Interviewer: The target is the PUA RNA-binding domain-containing protein from Diplodia seriata.

Target sequence: MPLVVPGINSTGDKTEEWTNHLLGKKIGDASDNMTFAKKDLPESHRVLKEGDAMTLDHNPDRLNIHVADDGTVRKVTHG

Starting nanobody sequence: QVQLVESGGGLVQPRGSLRLSCAASGFISSIIGISWYRQAPGKEREMVSTIYSSNGFTNYSDSVKGRFTISRDNAKNTVYLHMNSLKPEDTAVYYCNALTRRGFPWGQGTQVTVSS

Modelled complex:
């Protein structure tokens, strides 16, 4: 039985899939090798730099895009 | 509410070619991109190639660059993976996957076997 069962039951699955598309890229006007188009992000998202205060409110559908100082996406979470 | 159906898998000799199809139905206007992934026995699933809907931009993993081509037929709502110069290490179940703002529906997969 394969370990991967598409469509089953985890917010972790959506975090992993967004990571596959965003990690190592910058947010910009169009998608290419180095950039993911801002218009294609979920409406509920925010871009966070290292050192930004992370609010304690919980929005399980919100995509948190953690970027380095140069704007490169380092990590994606939901919450 | 996007459904994906893969087809075109099979047994092929090394250096052979194969074309996989991923037919999309349902809320196809929500699709931001279609990706092919593969999973070989005992290995983690890996992304192979993606085509984005808005500008047609394509991306490939290093292991398939120059051998595989992803393309889209908008009239048929179908994405193709053209696989050339096939190697035994390309043996895997191939899945298509849709990127949408609301989720990541998967197809059921199609087996590709490259015999040595």
């Amino acid at each position: 039985m394969p370990l991967v069962v598409p469509g089953i039951n985890s917010t972790g699955d959506k975090t992993e899939e967004w990571t596959n598309h965003l990690l190592g890229k910058k947010i910009g006007d169009a998608s290419d090798n180095m950039t993911f188009a801002k218009k294609d992000l979920p409406e509920s998202h925010r871009v966070l730099k290292e050192g930004d205060a992370m609010t304690l409110d919980h929005n399980p559908d919100r995509l948190n895009i953690h970027v380095a100082d140069d704007g490169t996406v380092r990590k994606v979470t939901h919450g | 509410q996007v459904q994906l159906v893969e087809s075109g898998g099979g047994l092929v000799q090394p250096r052979g070619s194969l074309r996989l199809s991923c037919a999309a139905s349902g809320f196809i206007s929500s699709i931001i991109g279609i990706s092919w992934y593969r999973q070989a026995p005992g290995k983690e699933r890996e992304m192979v190639s993606t085509i984005y809907s808005s500008n047609g931009f394509t991306n490939y993993s290093d292991s398939v660059k120059g051998r595989f081509t992803i393309s889209r037929d908008n009239a048929k709502n179908t994405v193709y993976l053209h696989m050339n110069s096939l190697k035994p290490e390309d043996t895997a179940v191939y899945y298509c996957n849709a990127l949408t703002r609301r989720g990541f529906p998967w197809g059921q997969g199609t087996q590709v076997t490259v015999s040595s």

Designer: Every structure and binding effect discussed here is computed, and nothing is measured.

Interviewer: Numbering sequentially along each chain, what does p.Phe104Trp in the nanobody's CDR3 do?

Designer: Computed binding goes down. Neither the starting design nor this variant has a reliable position on the target, so no contacts explain why the larger ring does worse. The starting design remains the template, the best so far, on which the next variant is built.

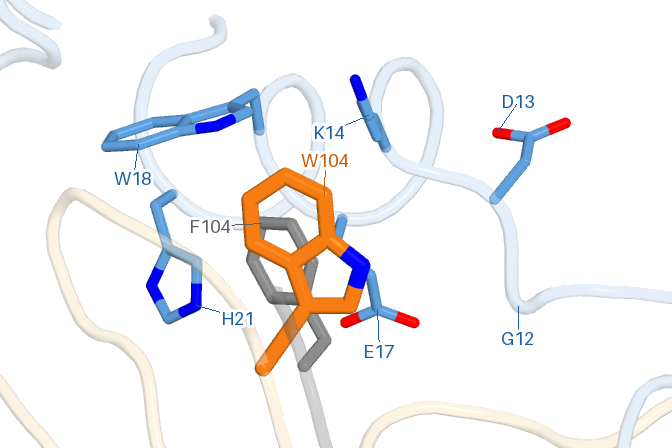
Close-up of p.Phe104Trp, with the old side chain in gray, the new one in orange and target residues, including Lys14, Glu17 and Trp18, in blue. Throughout, dashed lines are the polar contacts of just the one model drawn; the text goes by what most predictions agree on, which may be fewer bonds.

Interviewer: And p.Arg101Lys, in the same loop?

Designer: Predicted affinity rises, and this becomes the template. The nanobody now settles into a defined position, with Lys101 hydrogen-bonding to the backbone of the target's Lys39 and lying against Asp40, Leu41 and Pro42. Both side chains are positive, so lysine's slimmer tip may simply fit better than arginine's broad one.

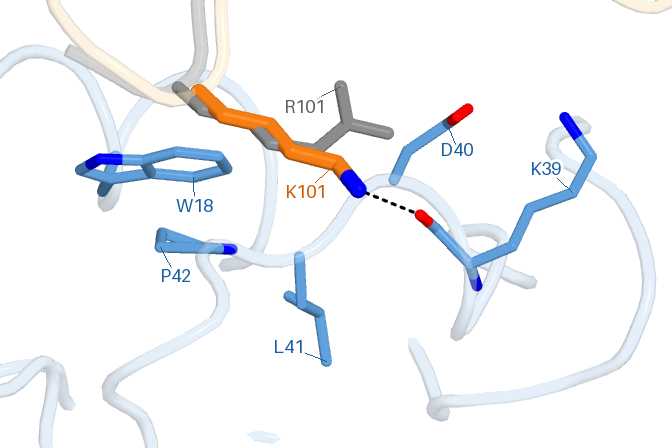
The p.Arg101Lys site with target residues Lys39, Asp40, Leu41 and Pro42.

Interviewer: What about its neighbor, with p.Thr100Ile?

Designer: Predicted binding is essentially unchanged. Either side chain only grazes the target's Trp18, so replacing a hydroxyl with hydrocarbon has little to act on. Elsewhere, the binder's Phe57 loses contact with target Ser31. The template keeps threonine.

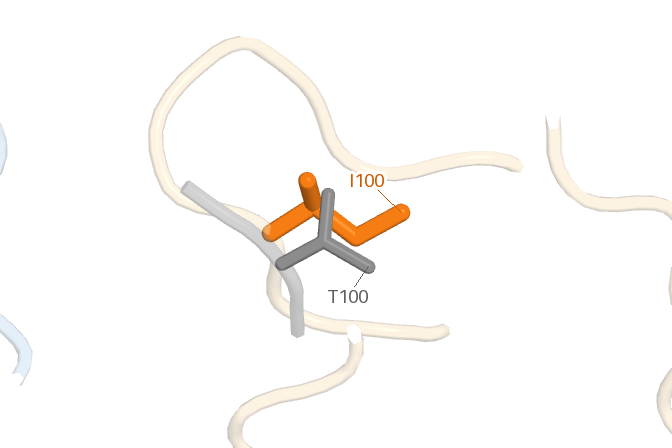
Close-up of p.Thr100Ile, with no target residue near enough to draw.

Interviewer: How does p.Tyr52Phe in CDR2 fare?

Designer: Predicted affinity falls. Tyr52 hydrogen-bonds to the target's His21 and rests against His21 and Ser31, whereas the phenylalanine variant cannot be placed with confidence. Only the hydroxyl is removed, which suggests that its hydrogen bond helps anchor the nanobody. Tyrosine stays.

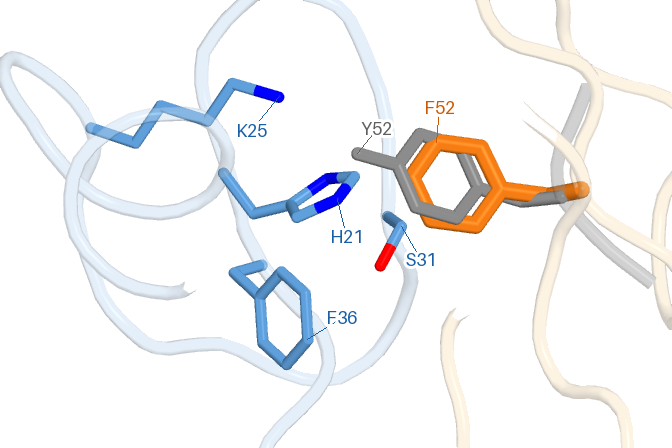
The p.Tyr52Phe site with target residues His21, Lys25, Ser31 and Phe36.

Interviewer: What happens with p.Ser30Arg in CDR1?

Designer: Computed binding stays about level. Neither serine nor arginine makes lasting contact with the target, so the added charge has no evident partner. The substitution is not carried forward.

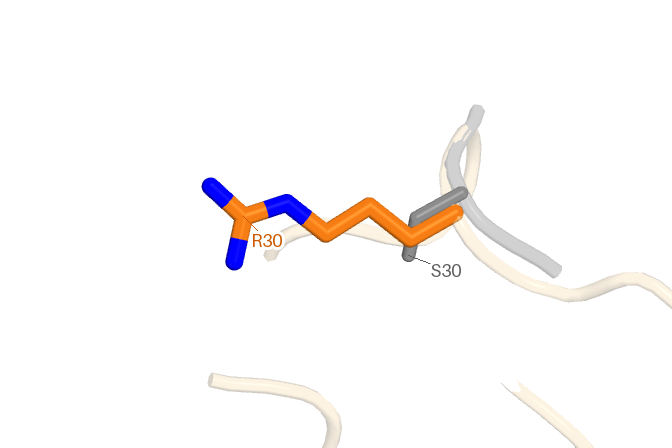
Close-up of p.Ser30Arg, where no target residue lies within drawing range.

Interviewer: And the combination p.Gly33Ala + p.Asn97Lys + p.Phe104Ser?

Designer: It is predicted to stabilize the complex and becomes the template. Ala33 in CDR1 brushes the target's His21, where glycine made no steady contact. In CDR3, Asn97 only skimmed target Glu17, but Lys97 lies against it and forms a salt bridge with Asp13. Ser104 keeps Glu17 while giving up phenylalanine's contacts with Lys14 and Trp18, and the binder's Arg45 loses its salt bridge to Glu17. Lysine plausibly suits this acidic patch, but no single substitution can take the credit.

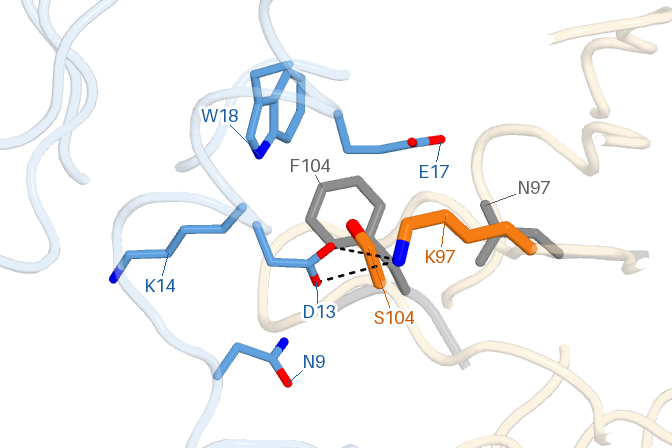
Substitutions p.Asn97Lys and p.Phe104Ser with target residues Asp13, Lys14, Glu17 and Trp18.

Interviewer: What does p.Tyr52His do in CDR2?

Designer: Predicted affinity decreases sharply. In the template, Tyr52 hydrogen-bonds to the target's His21 and also touches Ser31 and Phe36; with histidine, the docking becomes uncertain. Histidine can form hydrogen bonds but is shorter. Taken with the phenylalanine result, this suggests that the site needs both tyrosine's reach and its polar tip, so Tyr52 remains.

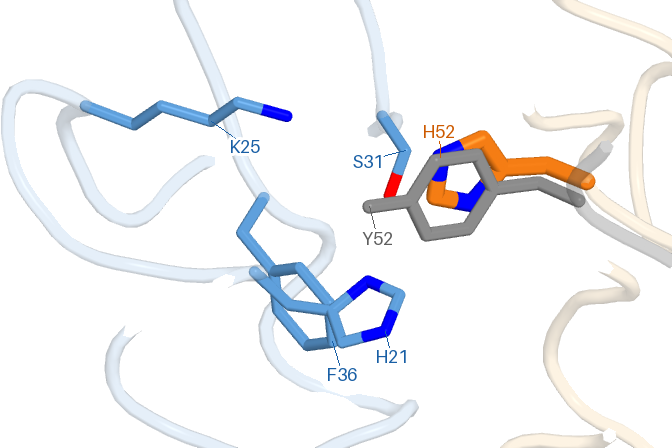
The p.Tyr52His site with target residues His21, Lys25, Ser31 and Phe36.

Interviewer: How about p.Leu99Phe + p.Arg102Ile + p.Ser104Asn, all in CDR3?

Designer: Predicted binding is reduced, and the template stands. Phe99 keeps leucine's contacts with the target's Trp18, His21 and Phe36 and adds Glu17. Position 102 stays clear of the target, and Asn104 touches Glu17 as serine did. Elsewhere, the binder's Trp106 gains contact with Ile8 and Lys97 switches from Asp13 to Glu17, but framework Tyr37 loses hydrogen bonds to Glu17 and Asn20. Those losses may outweigh the gains, though I cannot assign them to one substitution.

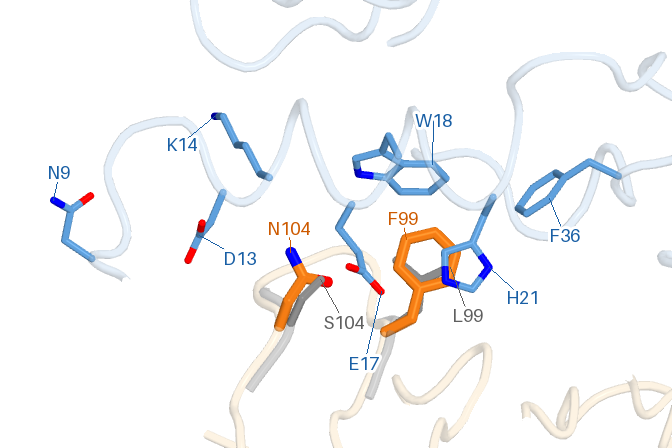
Substitutions p.Leu99Phe and p.Ser104Asn with target residues Glu17, Trp18, His21 and Phe36.

Interviewer: And p.Phe57Tyr + p.Leu99Pro + p.Lys101Arg?

Designer: Computed binding goes down steeply, no dependable arrangement emerges, and all three are dropped. In the template, Phe57 of CDR2 lies along the target's Ser31, Asp32 and Asn33, Leu99 meets the aromatic cluster of Trp18, His21 and Phe36, and Lys101 bonds to the Lys39 backbone. Proline may distort CDR3, and arginine undoes an earlier gain, but the effects cannot be separated.

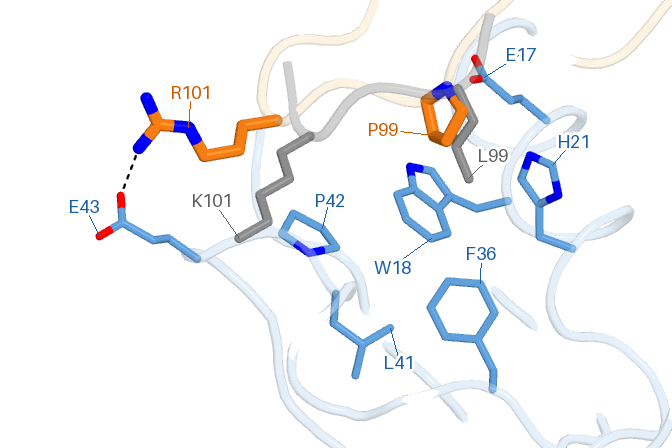
Substitutions p.Leu99Pro and p.Lys101Arg with target residues Trp18, His21, Phe36, Leu41 and Pro42.

Interviewer: What is the effect of p.Ser35Gly in CDR1?

Designer: It is predicted to destabilize the complex, so serine stays. Ser35 lightly touches the target's Glu17 and His21, and glycine makes no steady contact. Also gone are the binder's Tyr37 hydrogen bond to Glu17, its Phe57 contact with Ser31 and its Lys97 salt bridge to Asp13. Serine may support the surrounding binding face, which a flexible glycine could loosen.

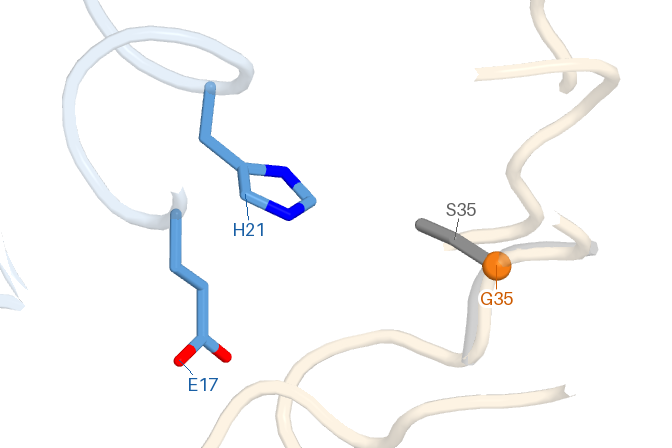
The p.Ser35Gly site with target residues Glu17 and His21.

Interviewer: What about p.Asn55Tyr in CDR2?

Designer: Predicted affinity falls a long way, and the variant is set aside. Asn55 hydrogen-bonds to the backbone of the target's Ser31, while tyrosine leaves the complex without a trustworthy geometry. A compact polar group can bond to a backbone at close range, where a long aromatic side chain probably has no room.

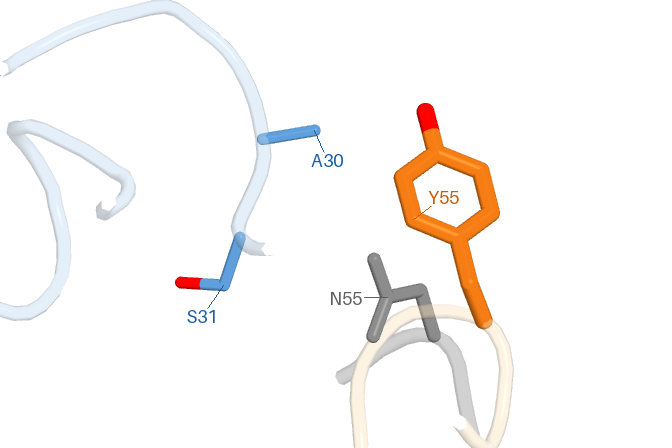
The p.Asn55Tyr site with target residues Ala30 and Ser31.

Interviewer: And p.Leu99Ile in CDR3?

Designer: Predicted binding is greatly reduced, so leucine stays. Leu99 nestles against the target's Trp18, His21 and Phe36, but the isoleucine variant finds no convincing fit. The two are the same size and similarly hydrophobic, which points to shape: isoleucine branches closer to the backbone and may sit poorly among those rings.

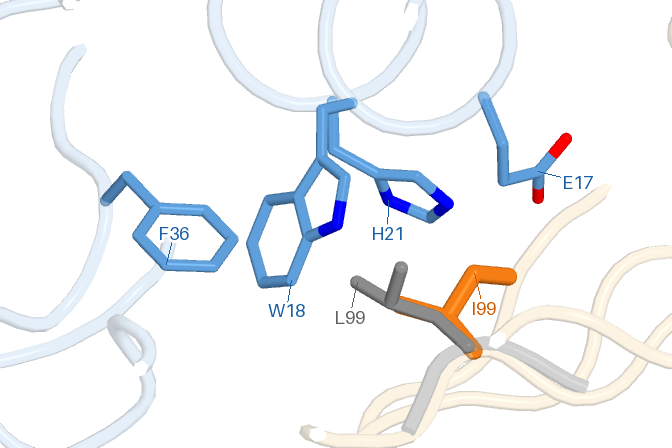
The p.Leu99Ile variant laid onto the template's pose, with target residues Glu17, Trp18, His21 and Phe36.

Interviewer: Further along that loop, what does p.Ser104Tyr do?

Designer: Computed binding goes down markedly, and serine is kept. Ser104 touches just the target's Glu17, whereas tyrosine also reaches Lys14 and Trp18 and hydrogen-bonds to Trp18. The binder's Lys97 gains a salt bridge with Glu17, while Lys101 loses contact with Pro42. The contacts do not readily explain so large a drop. The ring might displace CDR3, and tryptophan here also lowers predicted affinity.

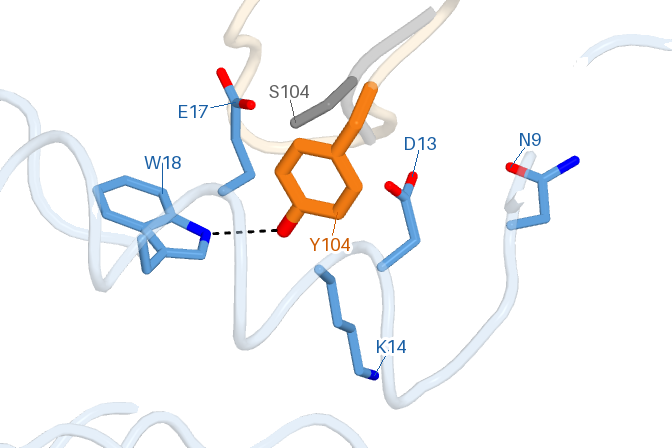
The p.Ser104Tyr site with target residues Lys14, Glu17 and Trp18.

Interviewer: How does p.Phe57Trp in CDR2 turn out?

Designer: Predicted affinity decreases, leaving the template as it is. Tryptophan retains phenylalanine's contacts with the target's Asp32 and Asn33 but loses Ser31. New salt bridges, from the binder's Arg45 to Asp13 and Lys97 to Glu17, do not compensate. This polar target loop seems to offer little to a larger ring.

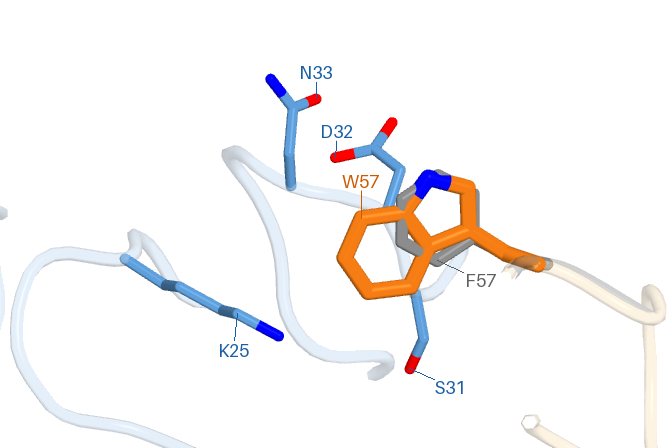
The p.Phe57Trp site with target residues Ser31, Asp32 and Asn33.

Interviewer: And p.Thr100Ile on the current template?

Designer: This time predicted binding is improved, and the variant becomes the template. Like threonine, Ile100 only grazes the target's Trp18. The binder's Lys97 trades its salt bridge with Asp13 for one with Glu17, Tyr37 loses its hydrogen bond to Glu17, and Ser104 no longer rests against Glu17. These shifts do not clearly explain the gain. The same substitution was neutral before positions 33, 97 and 104 changed, so its value appears to depend on context.

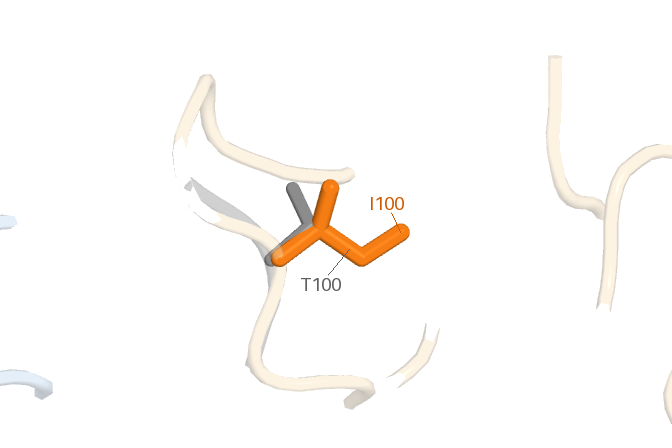
Close-up of p.Thr100Ile, with no target residue close enough to appear.

Interviewer: What follows from p.Phe57Leu + p.Ser104Tyr + p.Pro105Thr?

Designer: The set is predicted to destabilize the complex severely and is discarded. In the template, Phe57 touches the target's Asp32 and Asn33, Ser104 brushes Asn9, and Pro105 in CDR3 has no steady partner. The variant cannot be positioned reliably. Tyr104 is a suspect, given its result alone, although the other two may contribute.

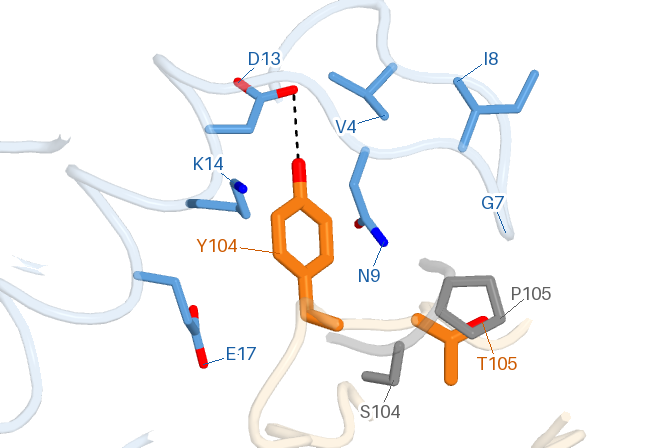
Substitutions p.Ser104Tyr and p.Pro105Thr with target residues Ile8, Asn9, Asp13, Lys14 and Glu17.

Interviewer: What about p.Arg102Ser in CDR3?

Designer: Predicted affinity hardly moves. Neither residue engages the target consistently, so this positive charge seems dispensable, even right beside Lys101. With nothing gained, the template keeps arginine.

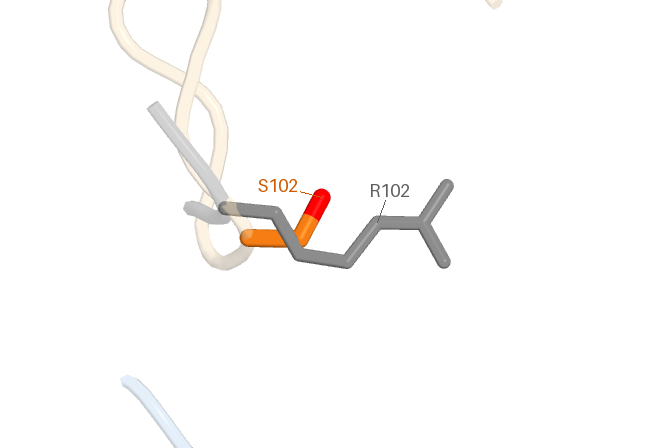
Close-up of p.Arg102Ser, with no target residue in drawing range.

Interviewer: And p.Ser30Arg + p.Asn55Ser + p.Phe57Ala?

Designer: Predicted affinity increases, making this the template. Arg30 again has no steady target contact. Ser55 preserves asparagine's hydrogen bond to the backbone of target Ser31, and Ala57 keeps Asp32 while releasing Asn33. Nearby, the binder's Ile32 gains contact with Phe36, Tyr52 reaches Asp32, and the Thr58 backbone hydrogen-bonds to Asn33. Smaller side chains may let CDR2 approach the target loop more closely, though neither CDR2 substitution is tested alone.

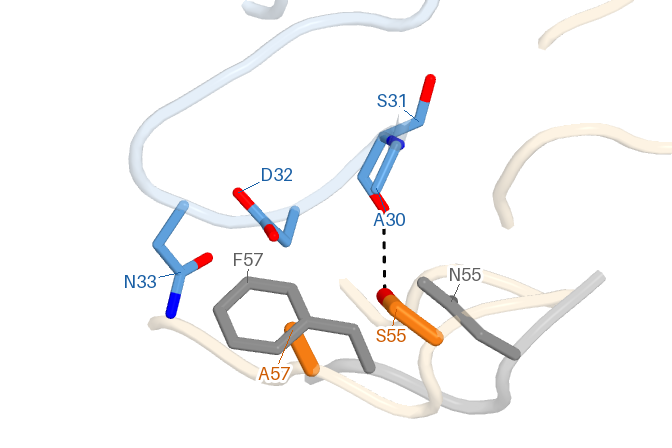
Substitutions p.Asn55Ser and p.Phe57Ala with target residues Ala30, Ser31, Asp32 and Asn33.

Interviewer: How does p.Ile32Ala + p.Ala33Arg + p.Leu99Ser fare?

Designer: Computed binding goes far down, the placement becomes unreliable, and none is kept. In the template, Ile32 of CDR1 lies against the target's Phe36 and Asp40, Ala33 skims His21, and Leu99 contacts Glu17, Trp18, His21 and Phe36. Shrinking two hydrophobic side chains probably leaves the aromatic cluster uncovered, and arginine may crowd His21, but their individual shares are unknown.

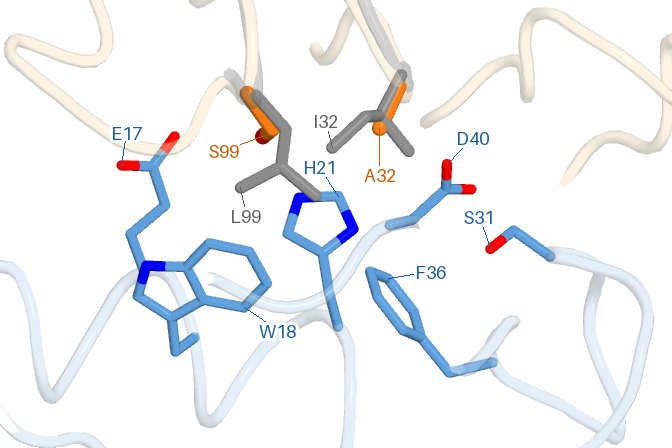
Substitutions p.Ile32Ala and p.Leu99Ser in the variant laid onto the template's pose, with target residues Trp18, His21, Phe36 and Asp40.

Interviewer: Which design comes out best overall?

Designer: The one carrying p.Ser30Arg + p.Gly33Ala + p.Asn55Ser + p.Phe57Ala + p.Asn97Lys + p.Thr100Ile + p.Arg101Lys + p.Phe104Ser. Its predicted binding is greatly improved over the start, and its interface is modelled with confidence.

Final sequence: QVQLVESGGGLVQPRGSLRLSCAASGFISRIIAISWYRQAPGKEREMVSTIYSSSGATNYSDSVKGRFTISRDNAKNTVYLHMNSLKPEDTAVYYCKALIKRGSPWGQGTQVTVSS

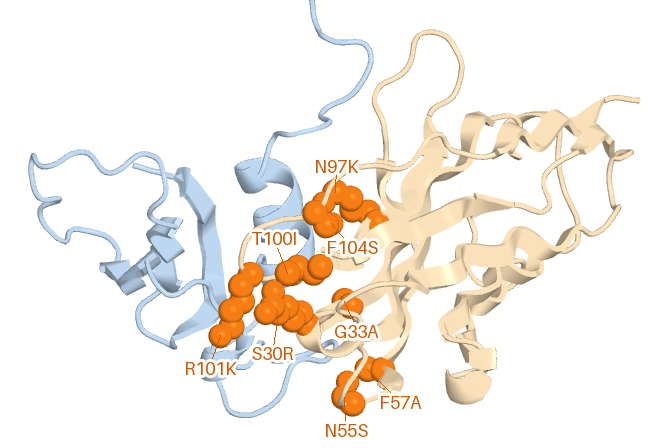
The whole final complex, with the target in pale blue, the binder in pale orange and side chains that differ from the start as orange spheres.

Interviewer: So what does this target want from a binder?

Designer: The predictions favor hydrophobic side chains of the right shape against its aromatic cluster, surrounded by well-placed polar contacts. The binder's Leu99 covers target Trp18, His21 and Phe36, with Ile32 also against Phe36. Tyr52 supplies a ring and hydrogen bonds to target His21 and Lys25. From the framework, Tyr37 hydrogen-bonds to target Asn20, and Met47 rests against Asn20 and His21.

Two binder lysines complete the CDR3 contacts, with Lys97 pairing with target Glu17 and Lys101 bonding to the Lys39 backbone. Along the target loop from Ser31 to Asn33, the favored design has a small polar residue at 55 and a small side chain at 57, while the Thr58 backbone and Asn59 hydrogen-bond to Asn33.

The predictions argue against bulky rings at binder positions 55 and 104, tryptophan at 57 and glycine at 35. They also disfavor seemingly conservative swaps at the anchors: isoleucine at 99, phenylalanine or histidine at 52, and arginine at 101.